Ribosome-binding factor A is a small bacterial protein that assists maturation of the small ribosomal subunit. The binder was a nanobody, and both chains are numbered sequentially here, without an antibody numbering scheme.

Target sequence: MNYKRADRVAAQILVDVSQIILHEMADPNMGFMTITKVKVTDDLRLAKIYYSVLGDEDIQEKATEALHKAHGHIRAELGHRLSLRFVPELAFYYDDTAAYADRINRILDKIHQADSPPEPDPNAE

Starting nanobody: QVQLQESGGGLVQAGGSLRLSCAASGRTSSILAMAWFRQTPGKEREFVAAIQLINGITLYADSVKGRLTISRGNAKNTVSLQMNVLKPDDTAVYYCAAEAASGASVEWYWGQGTQVTVSS

Modelled complex:
Amino acid sequence: MNYKRADRVAAQILVDVSQIILHEMADPNMGFMTITKVKVTDDLRLAKIYYSVLGDEDIQEKATEALHKAHGHIRAELGHRLSLRFVPELAFYYDDTAAYADRINRILDKIHQADSPPEPDPNAE
Amino acid sequence: QVQLQESGGGLVQAGGSLRLSCAASGRTSSILAMAWFRQTPGKEREFVAAIQLINGITLYADSVKGRLTISRGNAKNTVSLQMNVLKPDDTAVYYCAAEAASGASVEWYWGQGTQVTVSS
């Protein structure tokens, strides 16, 4: 098994924090927020949490502010879900290069490949 | 990883209603959100609607707002698309998609599509 404990913890944090944020931020005026990736330091003391928000700039700013205000609550709730002796500190970063709209575009590109592949007919290639 | 199966497509007269369903299987505990897209021949693919599974927050394309409604289904990791006041322009293949955790990042998975045809 060739994986680090930090990577396993990061994967768990992605799921848990996503669920906590969605419960905490269930406000239809705040747009569509998603956690895009999590990185945890090897000592398990810091979790870098990347997020994106689909919506106009006003919605994005409000969602970011609400996330930062909820920081302590999110960390406390995460502590109830993790089996670690220490709850990592949480640092939230807006994922500008992989904004939610950009991830949607990658999905649209996969549909294009399925319906109209970049190569000729699969049996021709 | 995650498998998606759409159902509920078919032929319906203009002004009618149709309800699509999508069920996820496989590693469904990692699914965070589900969505519907559609494509007609000769037109750009179009985002239709998305829903975050745990809190029910939704997002709609402007072109369908007020007529199409995404909701969580009765079964876990199932979503529905209620389609009302259907128009011939709504004719398309409708695809279900799921946003799922894959390790410490997010991946998107796709269904095979279900045909919706709206006759005049």

The site comprised a helical face from Ala10 to His23, a loop containing Phe32, a strand from Met33 to Val38, and a helix from Tyr100 to His112. The nanobody's CDR2 lay over the loop, CDR3 ran beside the strand, and the framework met the last helix. None of these nanobodies was made or assayed, so every structure and outcome is a computed prediction.

The first mutant was N55L+G103P+S105N. Binder Asn55 had hydrogen-bonded to the backbone of target Leu22, while Gly103 and Ser105 in CDR3 only grazed the target. Predicted affinity fell sharply, and no reliable binding mode emerged. Leucine has no side-chain hydrogen-bonding group and proline restricts the backbone, so either could have contributed.

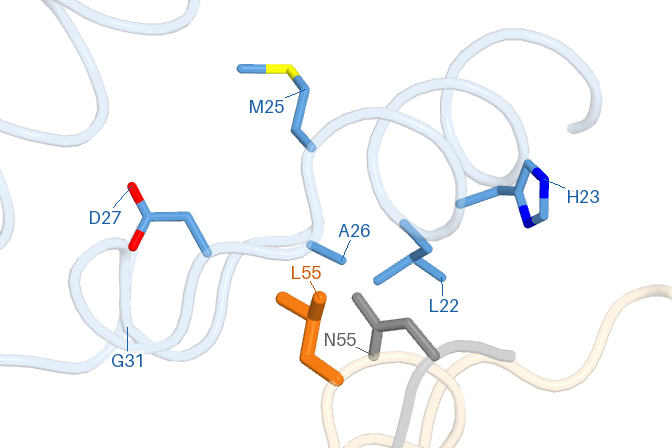
N55L near target Leu22 and Ala26, with the old side chain gray, the new one orange and target residues blue. In every panel, a dashed line is a polar contact in that particular model; the text goes by what most predictions agree on, which may be fewer bonds.

Q52M replaced a CDR2 glutamine that lay against target Leu22 and Phe32 and hydrogen-bonded to the Met33 backbone. Predicted affinity fell, with the complex left uncertain. Methionine has similar length but no amide, suggesting that the polar bond mattered.

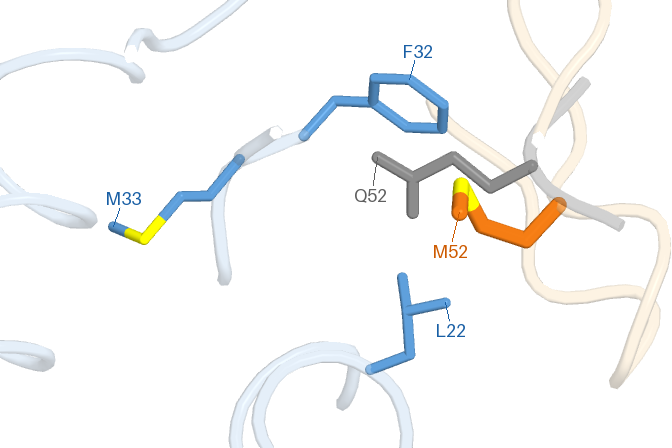
Q52M beside target Leu22, Phe32 and Met33.

In L32M+I54T+A101V, the original binder leucine had touched target Ser18, the isoleucine had covered Gln19, Leu22 and His23, and the alanine had skimmed Leu14 and Val15. The result was a fall in predicted affinity and no dependable model. Threonine may have offered too little nonpolar surface, although its effect was not isolated.

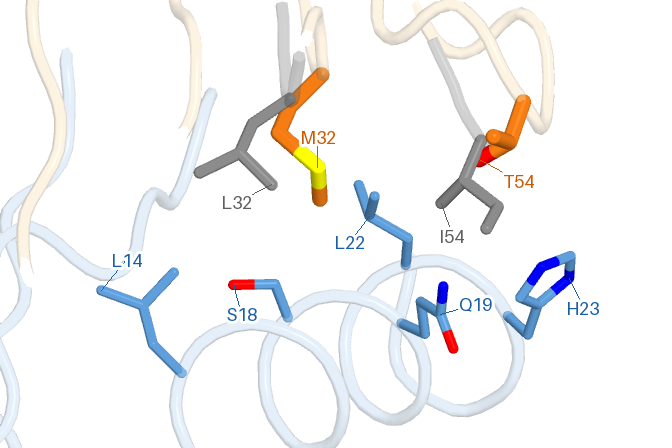
I54T and L32M with target Ser18, Gln19, Leu22 and His23.

A101W put the largest side chain in place of that CDR3 alanine, which had scarcely reached target Leu14 and Val15. Predicted affinity rose greatly. The nanobody shifted, the indole settled against Leu14, Val15 and Ser18, and binder Glu99 drew closer to target Thr34. Tryptophan probably buried a hydrophobic patch that alanine had left uncovered. This mutant became the working design.

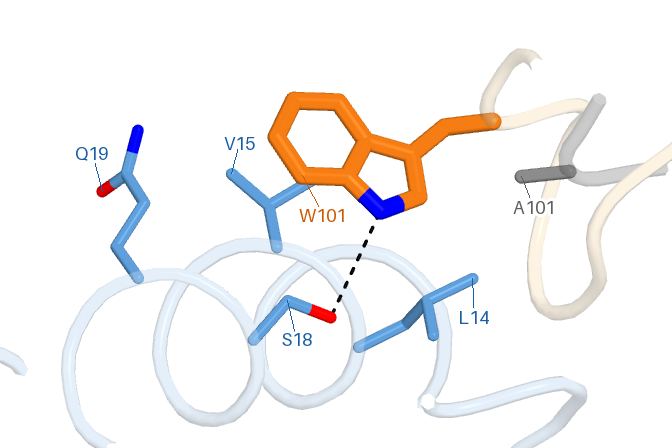
A101W against target Leu14, Val15, Ser18 and Gln19.

L59G+E99R+S105P followed. Binder Leu59 had rested on target Phe32 and Leu54, Glu99 had bonded to Thr34 and formed a salt bridge with Arg103, and Ser105 had touched Lys37. Predicted affinity dropped steeply, and the nanobody could not be placed with confidence. Lost hydrophobic contact, a charge reversal beside target Arg103 and a constrained CDR3 were all plausible causes.

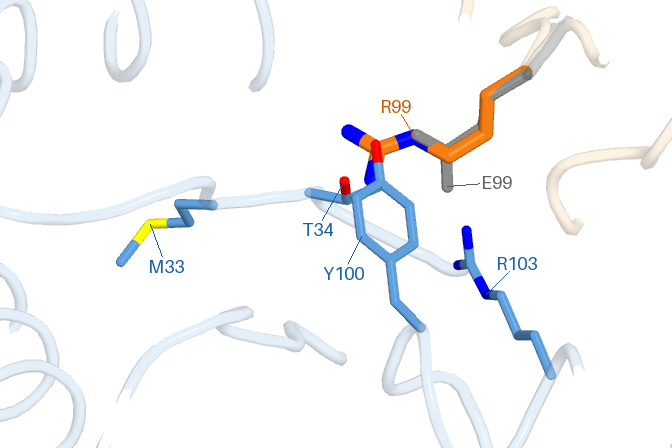
E99R, overlaid on the earlier design's pose, near target Thr34 and Arg103.

L32F+I57R+L59V altered a CDR1 leucine that by now only brushed target Thr34, a CDR2 isoleucine lying along Ala26 to Pro28, and the leucine over Phe32 and Leu54. Predicted affinity rose. The new phenylalanine pressed against target Thr34, the arginine hydrogen-bonded to the Gly31 backbone, and the valine kept contact with Phe32. In the framework, Arg45 gained a salt bridge to target Asp109 and Tyr95 engaged Leu108 and His112, while CDR3 Glu99 left Thr34. These gains presumably outweighed the loss, though no single substitution could be credited. All three joined Trp101 in the working design.

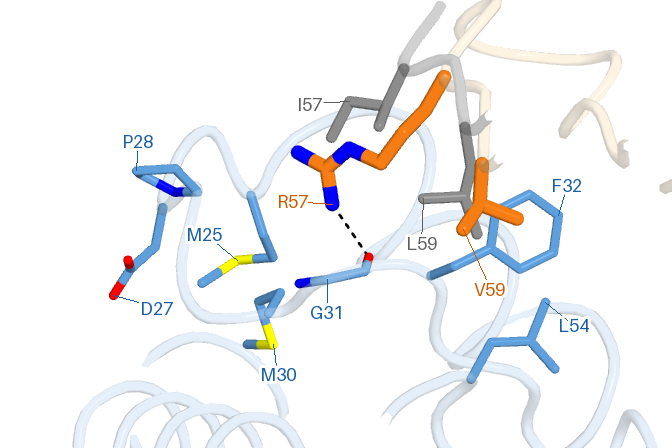
I57R and L59V by target Asp27, Pro28, Gly31, Phe32 and Leu54.

Q52N shortened the glutamine that met target Leu22, Phe32 and the Met33 backbone. A large fall in predicted affinity followed, without a trustworthy complex. Taken with Q52M, this suggested that the position needed both the amide and the reach of glutamine.

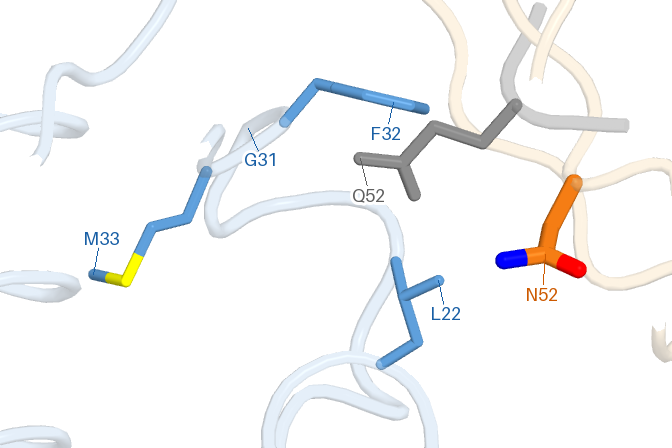
Q52N near target Leu22, Phe32 and Met33.

T58M changed a CDR2 threonine in marginal contact with target Phe32, and predicted affinity fell. Methionine found no lasting partner, the binder's Arg45 salt bridge disappeared, and Tyr95 and Glu99 lost contact with target Leu108 and Tyr100, respectively. The local contacts did not explain these distant losses.

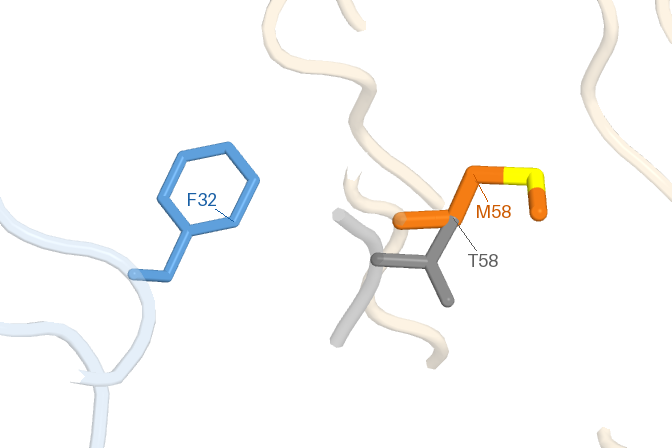
T58M beside target Phe32.

Next came I54V+S105H+V106P. Binder Ile54 had lain on target Leu22 and His23, Ser105 on Lys37, and Val106 had paired with Thr36 through a backbone hydrogen bond. Predicted affinity fell heavily, and no clear binding arrangement remained. Proline lacks a backbone NH and may have disrupted pairing with the target strand.

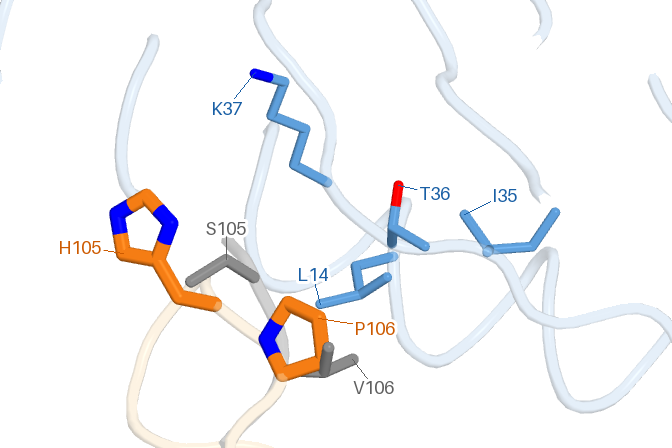
V106P and S105H, overlaid on the earlier design's pose, along target Ile35, Thr36 and Lys37.

A50T+I54R+G103R enlarged the binder alanine facing target Phe32, the isoleucine on Leu22 and His23, and the glycine close to Ala11 and Leu14. This brought a severe fall in predicted affinity and an unresolved complex. Crowding, or charge placed against nonpolar surface, could have been responsible.

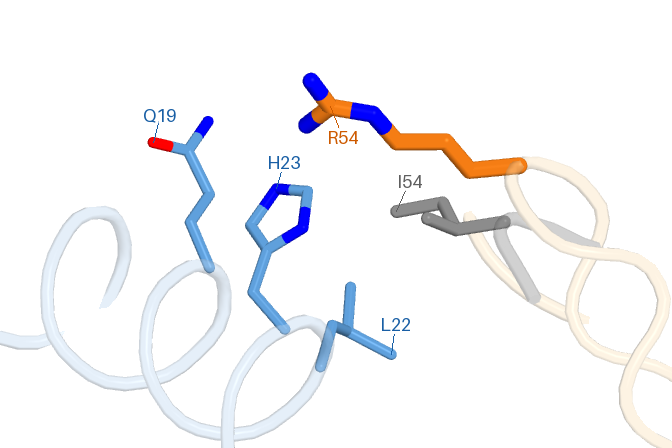
I54R near target Gln19, Leu22 and His23.

In V59M+E99Y+S105T, the binder valine had touched target Phe32, the glutamate had been hydrogen-bonded to Tyr100, and the serine had adjoined Lys37. Predicted affinity fell far below that of the working design. With no credible model to inspect, added bulk and removal of the carboxylate remained only possible explanations.

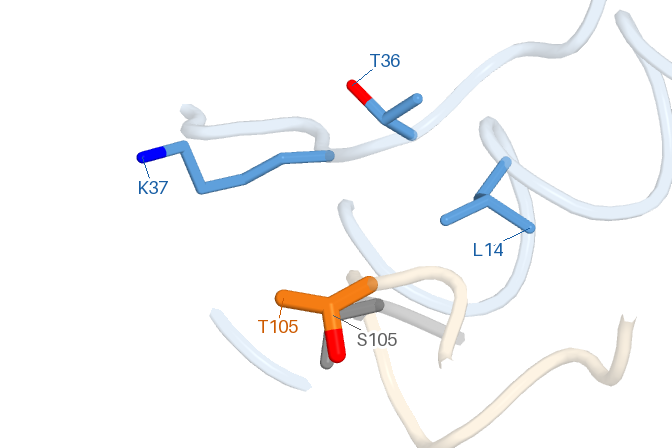
S105T beside target Thr36 and Lys37.

T58S removed a methyl group from the threonine at the edge of target Phe32. Predicted affinity was essentially unchanged, and the working design was retained. Serine made no persistent contact, and the nanobody moved, loosening binder Tyr95 and Glu99 from the target's last helix. Position 58 apparently contributed little directly, although it had tolerated methionine less well.

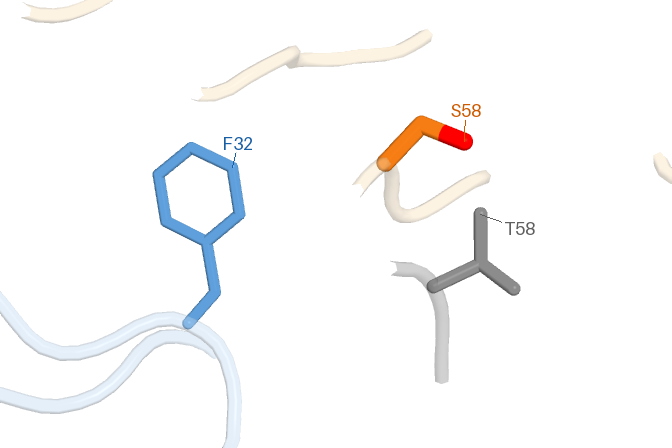
T58S beside target Phe32.

I54E introduced an acid where isoleucine had covered target Leu22 and His23. On its own, it made predicted affinity fall sharply and left the binding mode in doubt. Burying a carboxylate against leucine is costly. Since mutants containing threonine, valine or arginine here had also lost ground, isoleucine's size and nonpolar character both seemed useful.

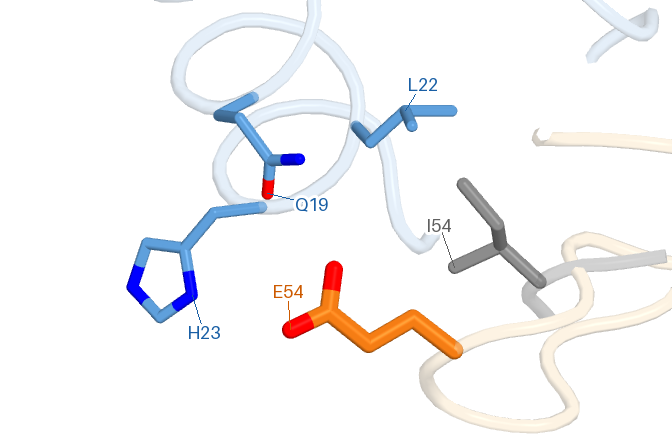
I54E near target Gln19, Leu22 and His23.

E99Q+W101L+V106F changed three CDR3 residues. Glutamate had bonded to target Tyr100, valine had paired with Thr36, and tryptophan had spanned Leu14, Val15, Ser18 and Gln19, with a hydrogen bond to Ser18. Predicted affinity plunged, and the model gave no firm placement. Leucine offers neither the indole's broad face nor its NH, a likely factor, although the other substitutions may have shared responsibility.

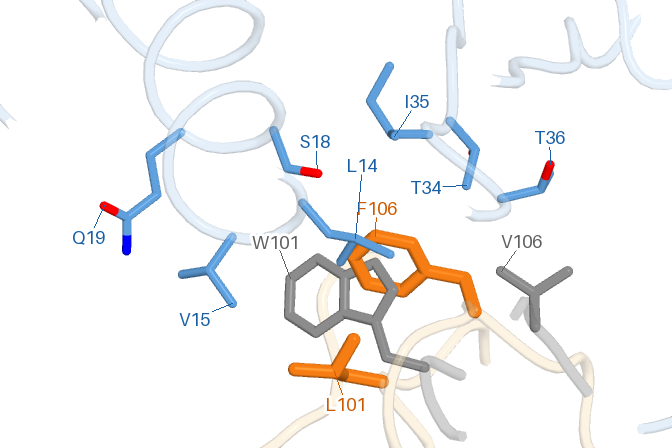
V106F and W101L with target Leu14, Val15, Ser18 and Thr36.

A50L+N55I+V59W enlarged both small binder residues facing target Phe32 and replaced the asparagine bonded to the Leu22 backbone. The fall in predicted affinity was large, and no convincing complex formed in the model. The space around Phe32 may have been overfilled, and isoleucine, like leucine earlier, could not reproduce asparagine's side-chain bonding.

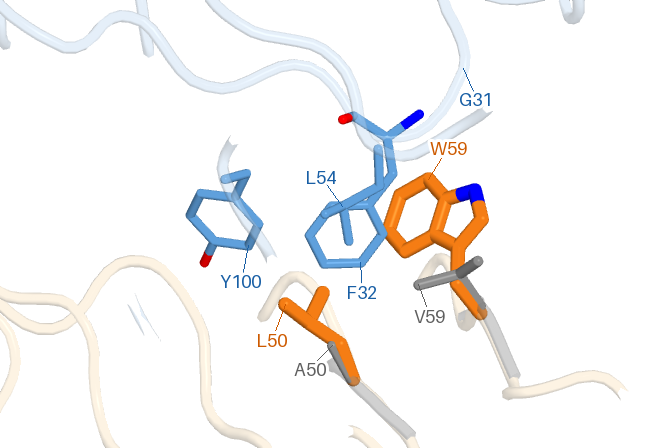
V59W and A50L, overlaid on the earlier design's pose, around target Phe32 and Leu54.

In A50M+R57T+W108Q, binder Ala50 had faced target Phe32, Arg57 had bonded to Gly31, and Trp108 had lain across Arg103, Ile104 and Ile107. Predicted affinity fell markedly. Methionine still touched Phe32, but threonine had no stable contact and glutamine moved to target Tyr100. The nanobody shifted, losing the Arg45 salt bridge and the hydrogen bonds from Gln52 and Trp101. Removing aromatic cover from the two target isoleucines probably contributed.

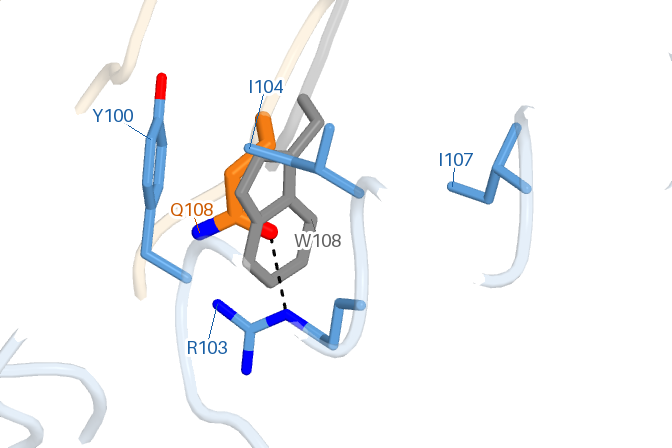
W108Q near target Tyr100, Arg103, Ile104 and Ile107.

A50R changed only the alanine facing target Phe32. Predicted affinity again fell steeply. Arginine hydrogen-bonded to target Thr34 and the backbones of Gly31 and Met33, and touched Leu54. However, the nanobody was displaced, Gln52 lost its hold on target Phe32 and Met33, and the Arg45 salt bridge broke. The new bonds apparently could not repay this disruption. With the threonine, leucine and methionine mutants, the result suggested little room at position 50.

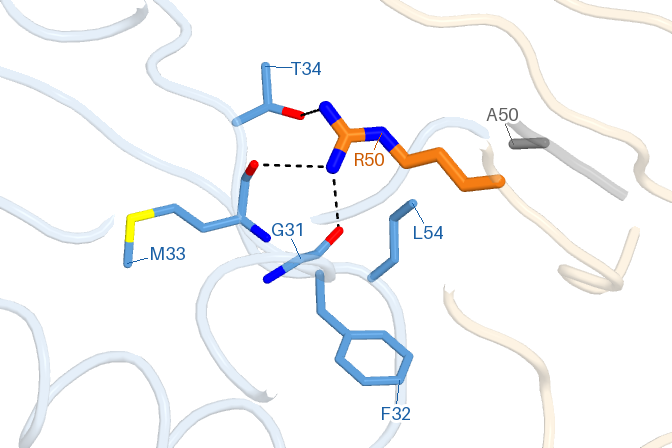
A50R among target Gly31, Phe32, Met33, Thr34 and Leu54.

R57K+A104S+V106M replaced the binder arginine bonded to target Gly31 and two CDR3 residues whose backbones paired with Val38 and Thr36. Ala104 had also touched target Ala10. Predicted affinity declined drastically, leaving no well-defined complex. Lysine kept the charge without the guanidinium's bonding geometry, and the other side chains may have disturbed the strand pairing, but these effects could not be separated.

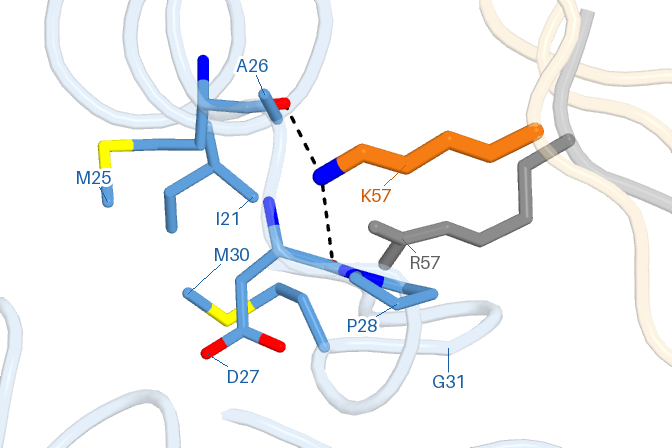
R57K beside the target loop from Met25 to Gly31.

The best design overall was L32F+I57R+L59V+A101W, with a confidently modelled interface and a predicted affinity far above that of the starting nanobody.

Final nanobody: QVQLQESGGGLVQAGGSLRLSCAASGRTSSIFAMAWFRQTPGKEREFVAAIQLINGRTVYADSVKGRLTISRGNAKNTVSLQMNVLKPDDTAVYYCAAEAWSGASVEWYWGQGTQVTVSS

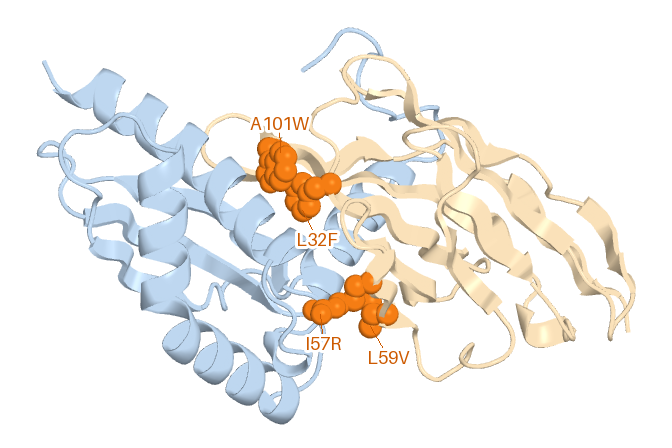
The final complex, with the target pale blue, the binder pale orange and side chains differing from the start shown as orange spheres.

The predictions favored, most clearly, tryptophan at binder position 101 to cover target Leu14, Val15 and Ser18. In CDR2 they favored Gln52 reaching the target Met33 backbone, nonpolar Ile54 on Leu22 and His23, and a small Ala50 facing Phe32. Support for binder Phe32, Asn55, Arg57 and Val59 came only from combined substitutions. The same was true of Glu99 beside target Tyr100, Ala104 and Val106 pairing with the target strand, and aromatic Trp108 over the last helix, which framework Phe37, Arg45, Tyr95 and Trp110 also engaged. The changes to avoid, by these predictions, were bulk at position 50, charge at 54, a shorter or nonpolar residue at 52 and, less certainly, proline in the strand-pairing stretch of CDR3.